Engineer: The target is an ABC transporter permease from Pseudomonadota, possibly a single domain: MLVNDPAAAHWPFDPSRLDLALEFRRRPRGPHGDALQKLLHRMRWAGDPAEEGRWILVVVEPNRRWMLAQLPRHRGQPVRTLPNQVFTSLAEAEWEIFKRRWAALAGAPLPEEIAGGGAGT

The starting antibody Fv, with VH and VL each numbered sequentially, is: VH: EVQLVQSGAEVKKPGSSVKVSCKASGYTFTLHYIHWVRQAPGQGLEWIGEISPFSGDTKYNQKFKDRATLTVDKSTSTAYMELSSLRSEDTAVYYCARETDDRDTLALGVWGQGTLVTVSS VL: DIQMTQSPSSVSASVGDRVTITCKASQSISGKLAWYQQKPGKSPKLLIYKTGNLESGVPSRFSDSGSGTDFTLTISSLQPEDFATYFCQQADKDTDTFGGGTKVEIK

A model of the two together, with the target as the first chain:
Amino acid sequence: MLVNDPAAAHWPFDPSRLDLALEFRRRPRGPHGDALQKLLHRMRWAGDPAEEGRWILVVVEPNRRWMLAQLPRHRGQPVRTLPNQVFTSLAEAEWEIFKRRWAALAGAPLPEEIAGGGAGT
Amino acid sequence: EVQLVQSGAEVKKPGSSVKVSCKASGYTFTLHYIHWVRQAPGQGLEWIGEISPFSGDTKYNQKFKDRATLTVDKSTSTAYMELSSLRSEDTAVYYCARETDDRDTLALGVWGQGTLVTVSS
Amino acid sequence: DIQMTQSPSSVSASVGDRVTITCKASQSISGKLAWYQQKPGKSPKLLIYKTGNLESGVPSRFSDSGSGTDFTLTISSLQPEDFATYFCQQADKDTDTFGGGTKVEIK
Repeated sequence: MLVNDPAAAHWPFDPSRLDLALEFRRRPRGPHGDALQKLLHRMRWAGDPAEEGRWILVVVEPNRRWMLAQLPRHRGQPVRTLPNQVFTSLAEAEWEIFKRRWAALAGAPLPEEIAGGGAGT
Repeated sequence: EVQLVQSGAEVKKPGSSVKVSCKASGYTFTLHYIHWVRQAPGQGLEWIGEISPFSGDTKYNQKFKDRATLTVDKSTSTAYMELSSLRSEDTAVYYCARETDDRDTLALGVWGQGTLVTVSS
Repeated sequence: DIQMTQSPSSVSASVGDRVTITCKASQSISGKLAWYQQKPGKSPKLLIYKTGNLESGVPSRFSDSGSGTDFTLTISSLQPEDFATYFCQQADKDTDTFGGGTKVEIK
């Protein structure tokens, strides 16, 4: 559940800006325009849903395999791994995290026209 | 069928400007970046710049930054490239091109037919 | 800026020959290199993107490989329609750059 967040007042989210998702997908390491920089800042600070924890990547094999996981909100809770979400491309792993953060903010996933075509590559 | 259809050949004098059009069809115009590339006679390909048809945001090759202007008209699904202060060395075929459906690359999957611009006194 | 150096600038070959074209980047790049074919008077045509990804409709005799700075395009058995100029492109980083081209012509 996303509660009222001070970042929301400073970095408002606009789900109609599908071009920002396109921009990130094309150049995930930048350079990024001002609007995408603000969105990425919102995603990092507004965070992932509090109940589920922060999305992170666990290195399974250095420079070869990354597994999606969640760093729990409360100290002492174990990292929740997603063994079915293993990537051989860091860019693909980062795209998956972006899609999940978008869906949390928008309340709906990115349209397939933007989200498709990259899974499992 | 995805197509990019460009305006016809032009003959220009040094010091003038040229504006080449690129009419897109067969896809969602606002969700694919358009690039401009030129090729002088007998020479290789030279990247001029790119534009987001969604936002109008541009990026230019530094060589052309002060003379090239990329714009779009969403209502007609048309991209434009204007080059000012023309010189004889600007004589070339100018191409518009669209990025592939694989959004994890900047590769150019669809090309216009090209527009020959001849600059002579 | 990253420079893309193609070699050779031209190659003479016969139908059925194996042809290899090299593209070298001035700095290490990702595997998001692309290859294009251009016939005289025509627009470039995308053959391969993201090293190893064959564009739809491109014959399987075209392949590529490479990583870091060194990339190759291979035509395993040259056909009459393959006589053309080939370009590589860095299709990833901040500056899009093309190689100088390689003309494949009949021996």

Analyst: However plausible, the structures and binding effects described here are predictions, not measurements.

Engineer: VH Leu106, in CDR-H3, rests against target Arg26. What does Leu106Glu do?

Analyst: The variant ranks far lower than the start, and no reliable binding arrangement emerges. Glutamate might seem a natural partner for arginine, but this spot probably needs leucine's nonpolar packing.

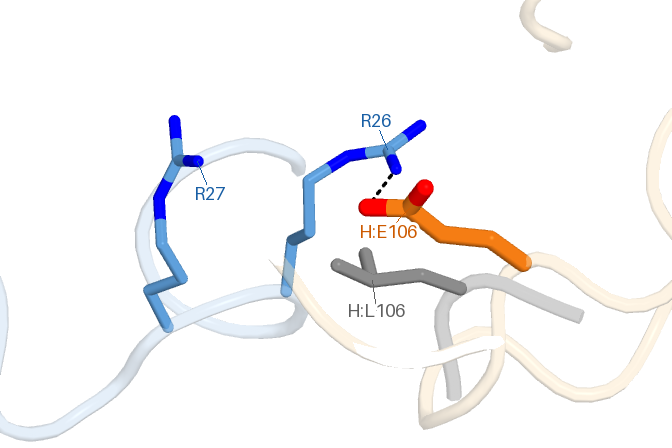
VH Leu106Glu near target Arg26 and Arg27, with the old side chain gray, the new one orange and target residues blue. In every panel, a dashed line is a polar contact in that particular model; the discussion ignores those that don't recur across predictions.

Engineer: What about VH Phe54Ile, in CDR-H2, where the ring lies against target Arg17 and Asp19?

Analyst: That is expected to hurt badly. The antibody cannot be placed with confidence, suggesting that a branched side chain cannot replace the broad, flat ring.

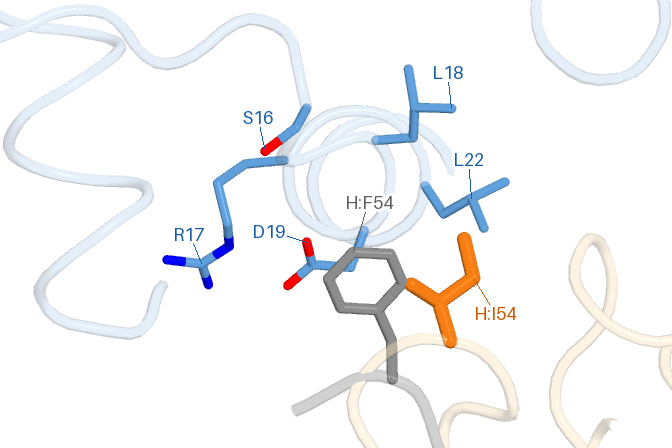
VH Phe54Ile with target Arg17, Leu18, Asp19 and Leu22.

Engineer: VH His35, in CDR-H1, only grazes target Arg26. How does His35Glu fare?

Analyst: It is predicted to be strongly deleterious, with no convincing complex. So faint a contact explains little, though the added charge may disturb the neighboring antibody loops.

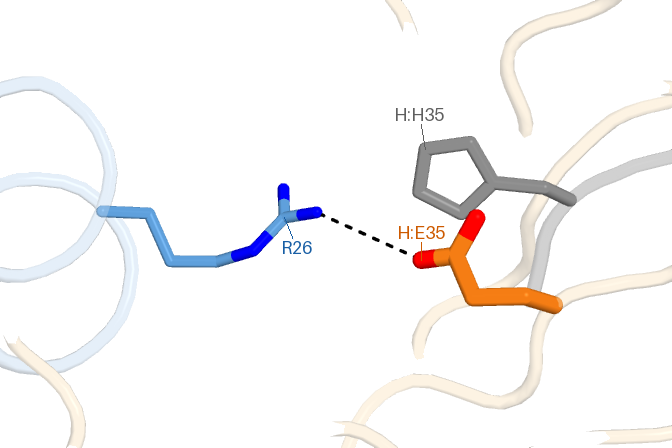
VH His35Glu beside target Arg26.

Engineer: And VH Asp102Ile, in CDR-H3? The aspartate has no consistent target partner.

Analyst: This variant ranks higher and becomes the best design so far. Isoleucine has no consistent partner either, but the antibody shifts. VH Phe54 trades target Arg17 for Leu18, VH Arg103 meets target Glu92, and VH Asp57 nears the like-charged target Asp19. VH Glu50 loses its salt bridge to target Arg27, and VH Glu99 its packing against target Arg26. The benefit is probably indirect, through loop shape or charge.

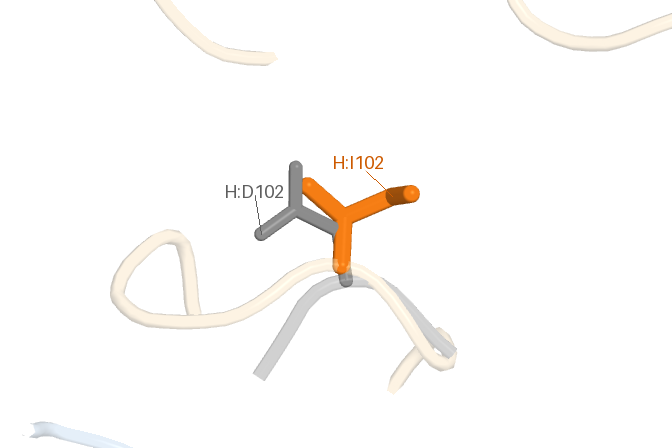
VH Asp102Ile, with the earlier binder overlaid on the new pose and no target residue close enough to draw.

Engineer: VH Ser52, in CDR-H2, makes no lasting target contact. What happens with Ser52Leu?

Analyst: It is expected to be a weaker binder, so serine stays. Leucine meets target Trp11, with the antibody docked differently. Its bulk may not fit the previous arrangement.

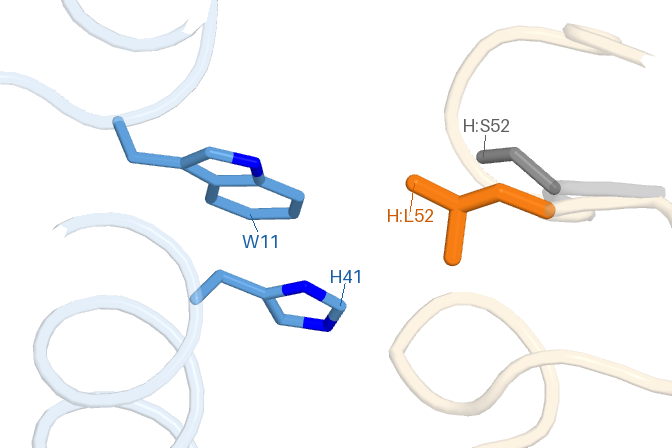
VH Ser52Leu with target Trp11 and His41, the earlier binder overlaid on the new pose.

Engineer: VH Asp101, in CDR-H3, just brushes target Gly118. What about Asp101Gly?

Analyst: The edit is predicted to be beneficial and joins Asp102Ile in the best design so far. The glycine backbone hydrogen-bonds to target Arg25, and the backbones of VH Thr105 and target Arg26 pair up. Removing the acidic side chain plausibly lets the loop settle closer.

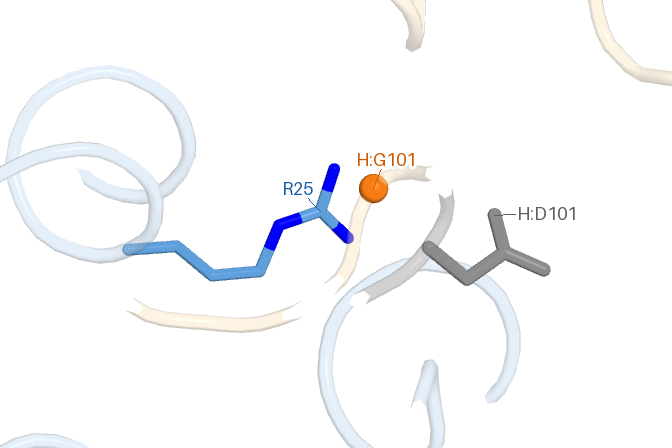
VH Asp101Gly with target Arg25, the earlier binder overlaid on the new pose.

Engineer: VH Glu50, in CDR-H2, forms a salt bridge with target Arg26. How does Glu50Gln compare?

Analyst: It is predicted to be roughly neutral and is not kept. Glutamine only skims target Arg26, and the antibody shifts. VH Phe54 gains target Leu22, while VH Arg103 hydrogen-bonds to the backbone of target Arg25, bringing like charges close. VH Thr28, Leu31 and Gly101 lose interactions with target Glu113, Ile114 and Arg25, respectively. Gains and losses may cancel.

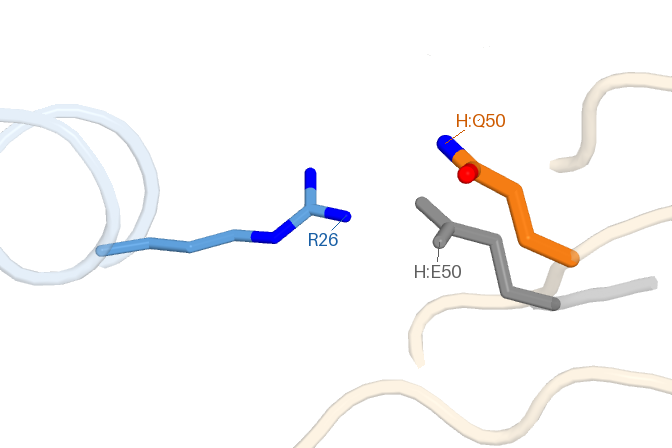
VH Glu50Gln beside target Arg26.

Engineer: What of VH Gly101Glu, where the backbone hydrogen-bonds to target Arg25?

Analyst: It ranks lower, so glycine stays. The hydrogen bond gives way to glancing contacts with target Arg25 and Gly118. Both acidic residues trail glycine here, suggesting that backbone access matters more than an opposite charge near the arginine.

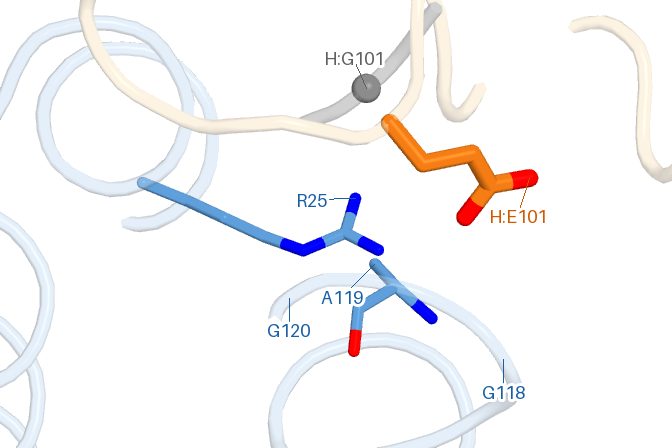
VH Gly101Glu with target Arg25 and Gly118 to Gly120, the earlier binder overlaid on the new pose.

Engineer: VH Leu106 now lies against both target Arg26 and Arg27. What does Leu106Glu do in this setting?

Analyst: It is expected to hurt greatly. The antibody binds differently in the model, with the glutamate packed against target Arg75 in a salt bridge. That pairing apparently cannot make up for leucine's fit.

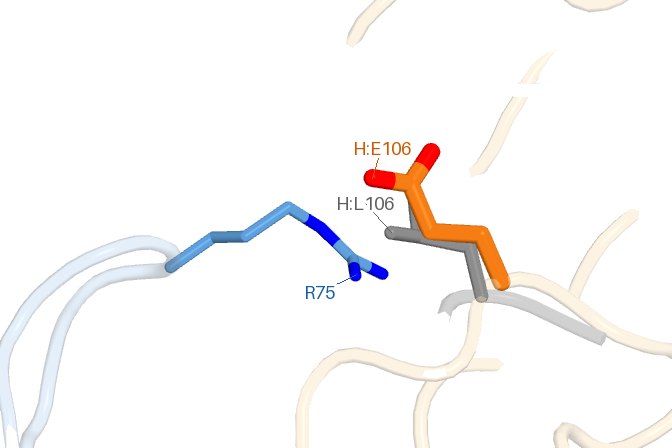
VH Leu106Glu with target Arg75, the earlier binder overlaid on the new pose.

Engineer: VH Arg103, in CDR-H3, contacts target Arg25, Glu92 and Trp95, with a salt bridge to Glu92 and a hydrogen bond to the target's Gly117 backbone. And Arg103Pro?

Analyst: This is expected to be a stronger binder and becomes the best design so far. Proline keeps the packing against target Arg25 and Trp95 but gives up both polar links. Its ring restricts the backbone, which may hold the loop in a suitable shape.

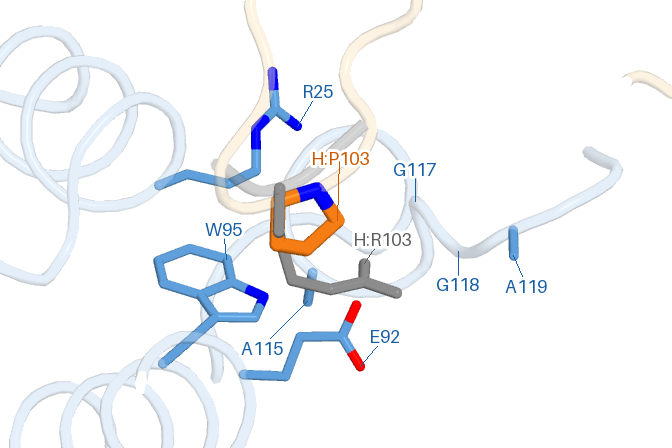
VH Arg103Pro with target Arg25, Glu92, Trp95 and Gly117.

Engineer: VH Thr105, in the same loop, lightly touches target Arg26. How does Thr105Val do?

Analyst: It is predicted to be deleterious. Valine touches that arginine just as lightly, but VL Lys50 exchanges its salt bridge to target Glu92 for a hydrogen bond to target Ser89. Since threonine and valine are similar in shape, the hydroxyl may help position the loop.

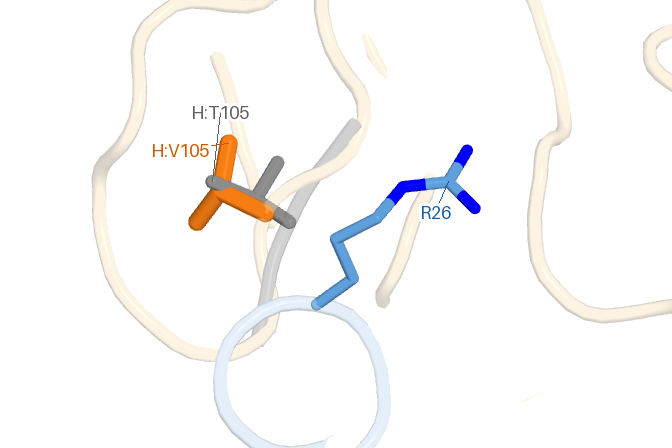
VH Thr105Val beside target Arg26.

Engineer: What about VH Leu106Trp, where leucine sits against target Arg26 and Arg27?

Analyst: The variant ranks lower. Tryptophan contacts both arginines, and VL Asp94 even gains a salt bridge to target Arg27, so the contacts do not explain the drop. The larger ring may fit less comfortably.

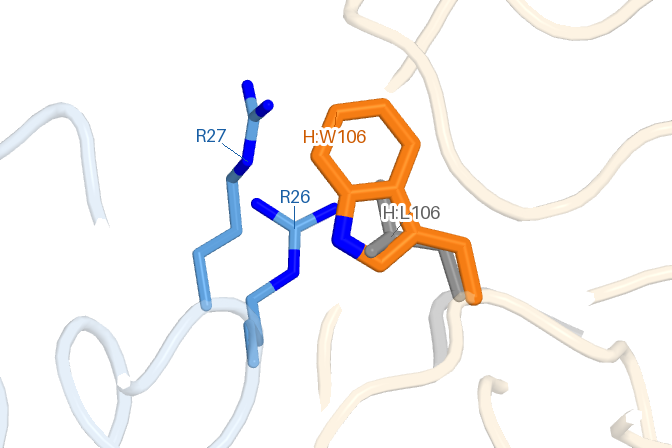
VH Leu106Trp with target Arg26 and Arg27.

Engineer: VH Tyr33, in CDR-H1, leans on target Arg26. What follows from Tyr33Asp?

Analyst: It is expected to be a much weaker binder, and its placement is uncertain. An aromatic face can support arginine's flat, charged end, which a short carboxylate probably cannot do from here.

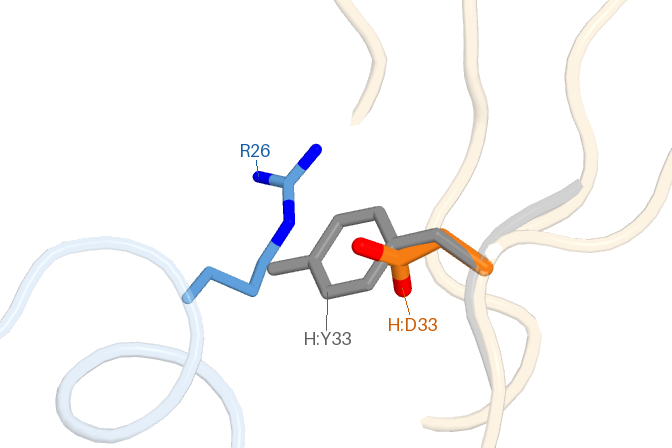
VH Tyr33Asp with target Arg26, the variant overlaid on the earlier design's pose.

Engineer: VH Ile102 now just reaches target Ala119. How does Ile102Tyr fare?

Analyst: It ranks far lower. Tyrosine finds no stable partner, the antibody shifts, and VH Leu106 loses its packing against target Arg27. With isoleucine ahead of both aspartate and tyrosine, a compact nonpolar residue may shape this loop better.

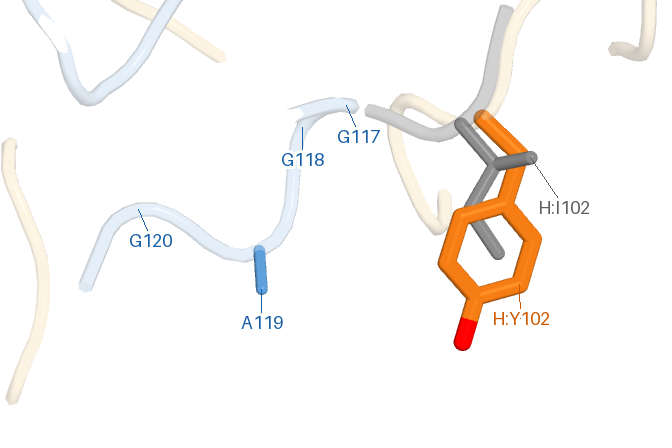
VH Ile102Tyr near target Gly117 to Gly120.

Engineer: And VH Pro103Ile, where proline nestles against target Arg25 and Trp95?

Analyst: That is predicted to be strongly deleterious. Isoleucine keeps both contacts and adds target Ala91 and Gly118, while VH Glu99 regains packing against target Arg26. However, VH Gly101 loses its hydrogen bond to target Arg25, and VL Lys50 its salt bridge to target Glu92. Arginine and isoleucine both touch more than proline yet rank lower, which points to backbone geometry.

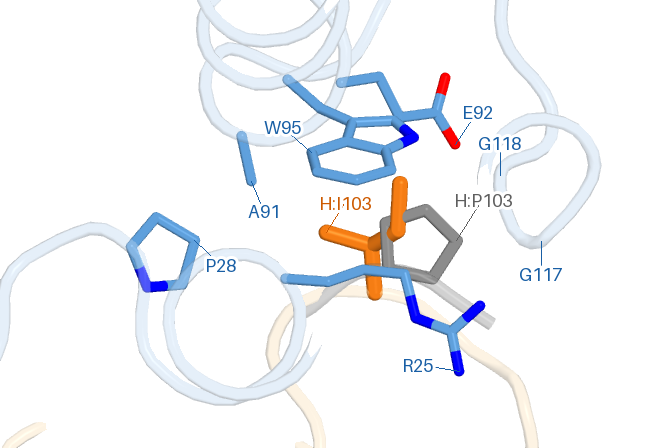
VH Pro103Ile with target Arg25, Ala91, Glu92, Trp95 and Gly118.

Engineer: With VH Pro103 in place, VH Leu106 still contacts target Arg26 and Arg27. What does Leu106Glu do here?

Analyst: Again it ranks far lower. The antibody adopts a different pose, and the glutamate holds no consistent contact. The preference for leucine seems to survive the changes around it.

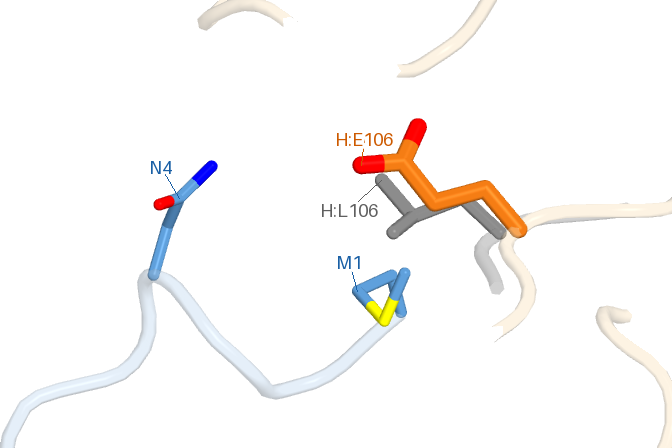
VH Leu106Glu with target Met1 and Asn4, the earlier binder overlaid on the new pose.

Engineer: Which design is best overall?

Analyst: The one carrying VH Asp101Gly, Asp102Ile and Arg103Pro. It ranks far higher than the start and has a confidently predicted interface. Its sequence is: VH: EVQLVQSGAEVKKPGSSVKVSCKASGYTFTLHYIHWVRQAPGQGLEWIGEISPFSGDTKYNQKFKDRATLTVDKSTSTAYMELSSLRSEDTAVYYCARETGIPDTLALGVWGQGTLVTVSS VL: DIQMTQSPSSVSASVGDRVTITCKASQSISGKLAWYQQKPGKSPKLLIYKTGNLESGVPSRFSDSGSGTDFTLTISSLQPEDFATYFCQQADKDTDTFGGGTKVEIK

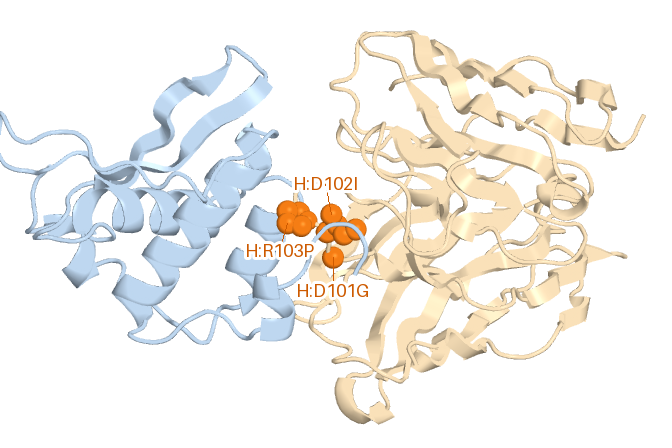
The final complex, target pale blue and binder pale orange, with side chains that differ from the start as orange spheres.

Engineer: What does this target want from a binder?

Analyst: The predictions favor a close fit around target Arg25, Arg26 and Arg27. Arg26 takes an aromatic ring from VH Tyr33, medium-sized nonpolar packing from VH Leu106, and salt bridges from VH Glu99 and Glu50, though the latter tolerates glutamine. Target Arg27 meets the same leucine and the backbone of VL Ala91 to Lys93.

In CDR-H3, they favor glycine at VH 101 for backbone access to target Arg25, a compact nonpolar residue at 102, proline at 103 against target Trp95, and threonine at 105. An aromatic ring is preferred at VH 54, beside target Leu18 and Asp19. VH Thr28, Leu31 and Asp104 and VL Lys50 also contact the target, but no variant tests them.

The predictions disfavor extra bulk at VH 52, large rings at VH 102 and 106, and acids at VH 33, 35, 101 and 106. Although the site is rich in arginine, shape and backbone hydrogen bonding appear to serve it better than added negative charge.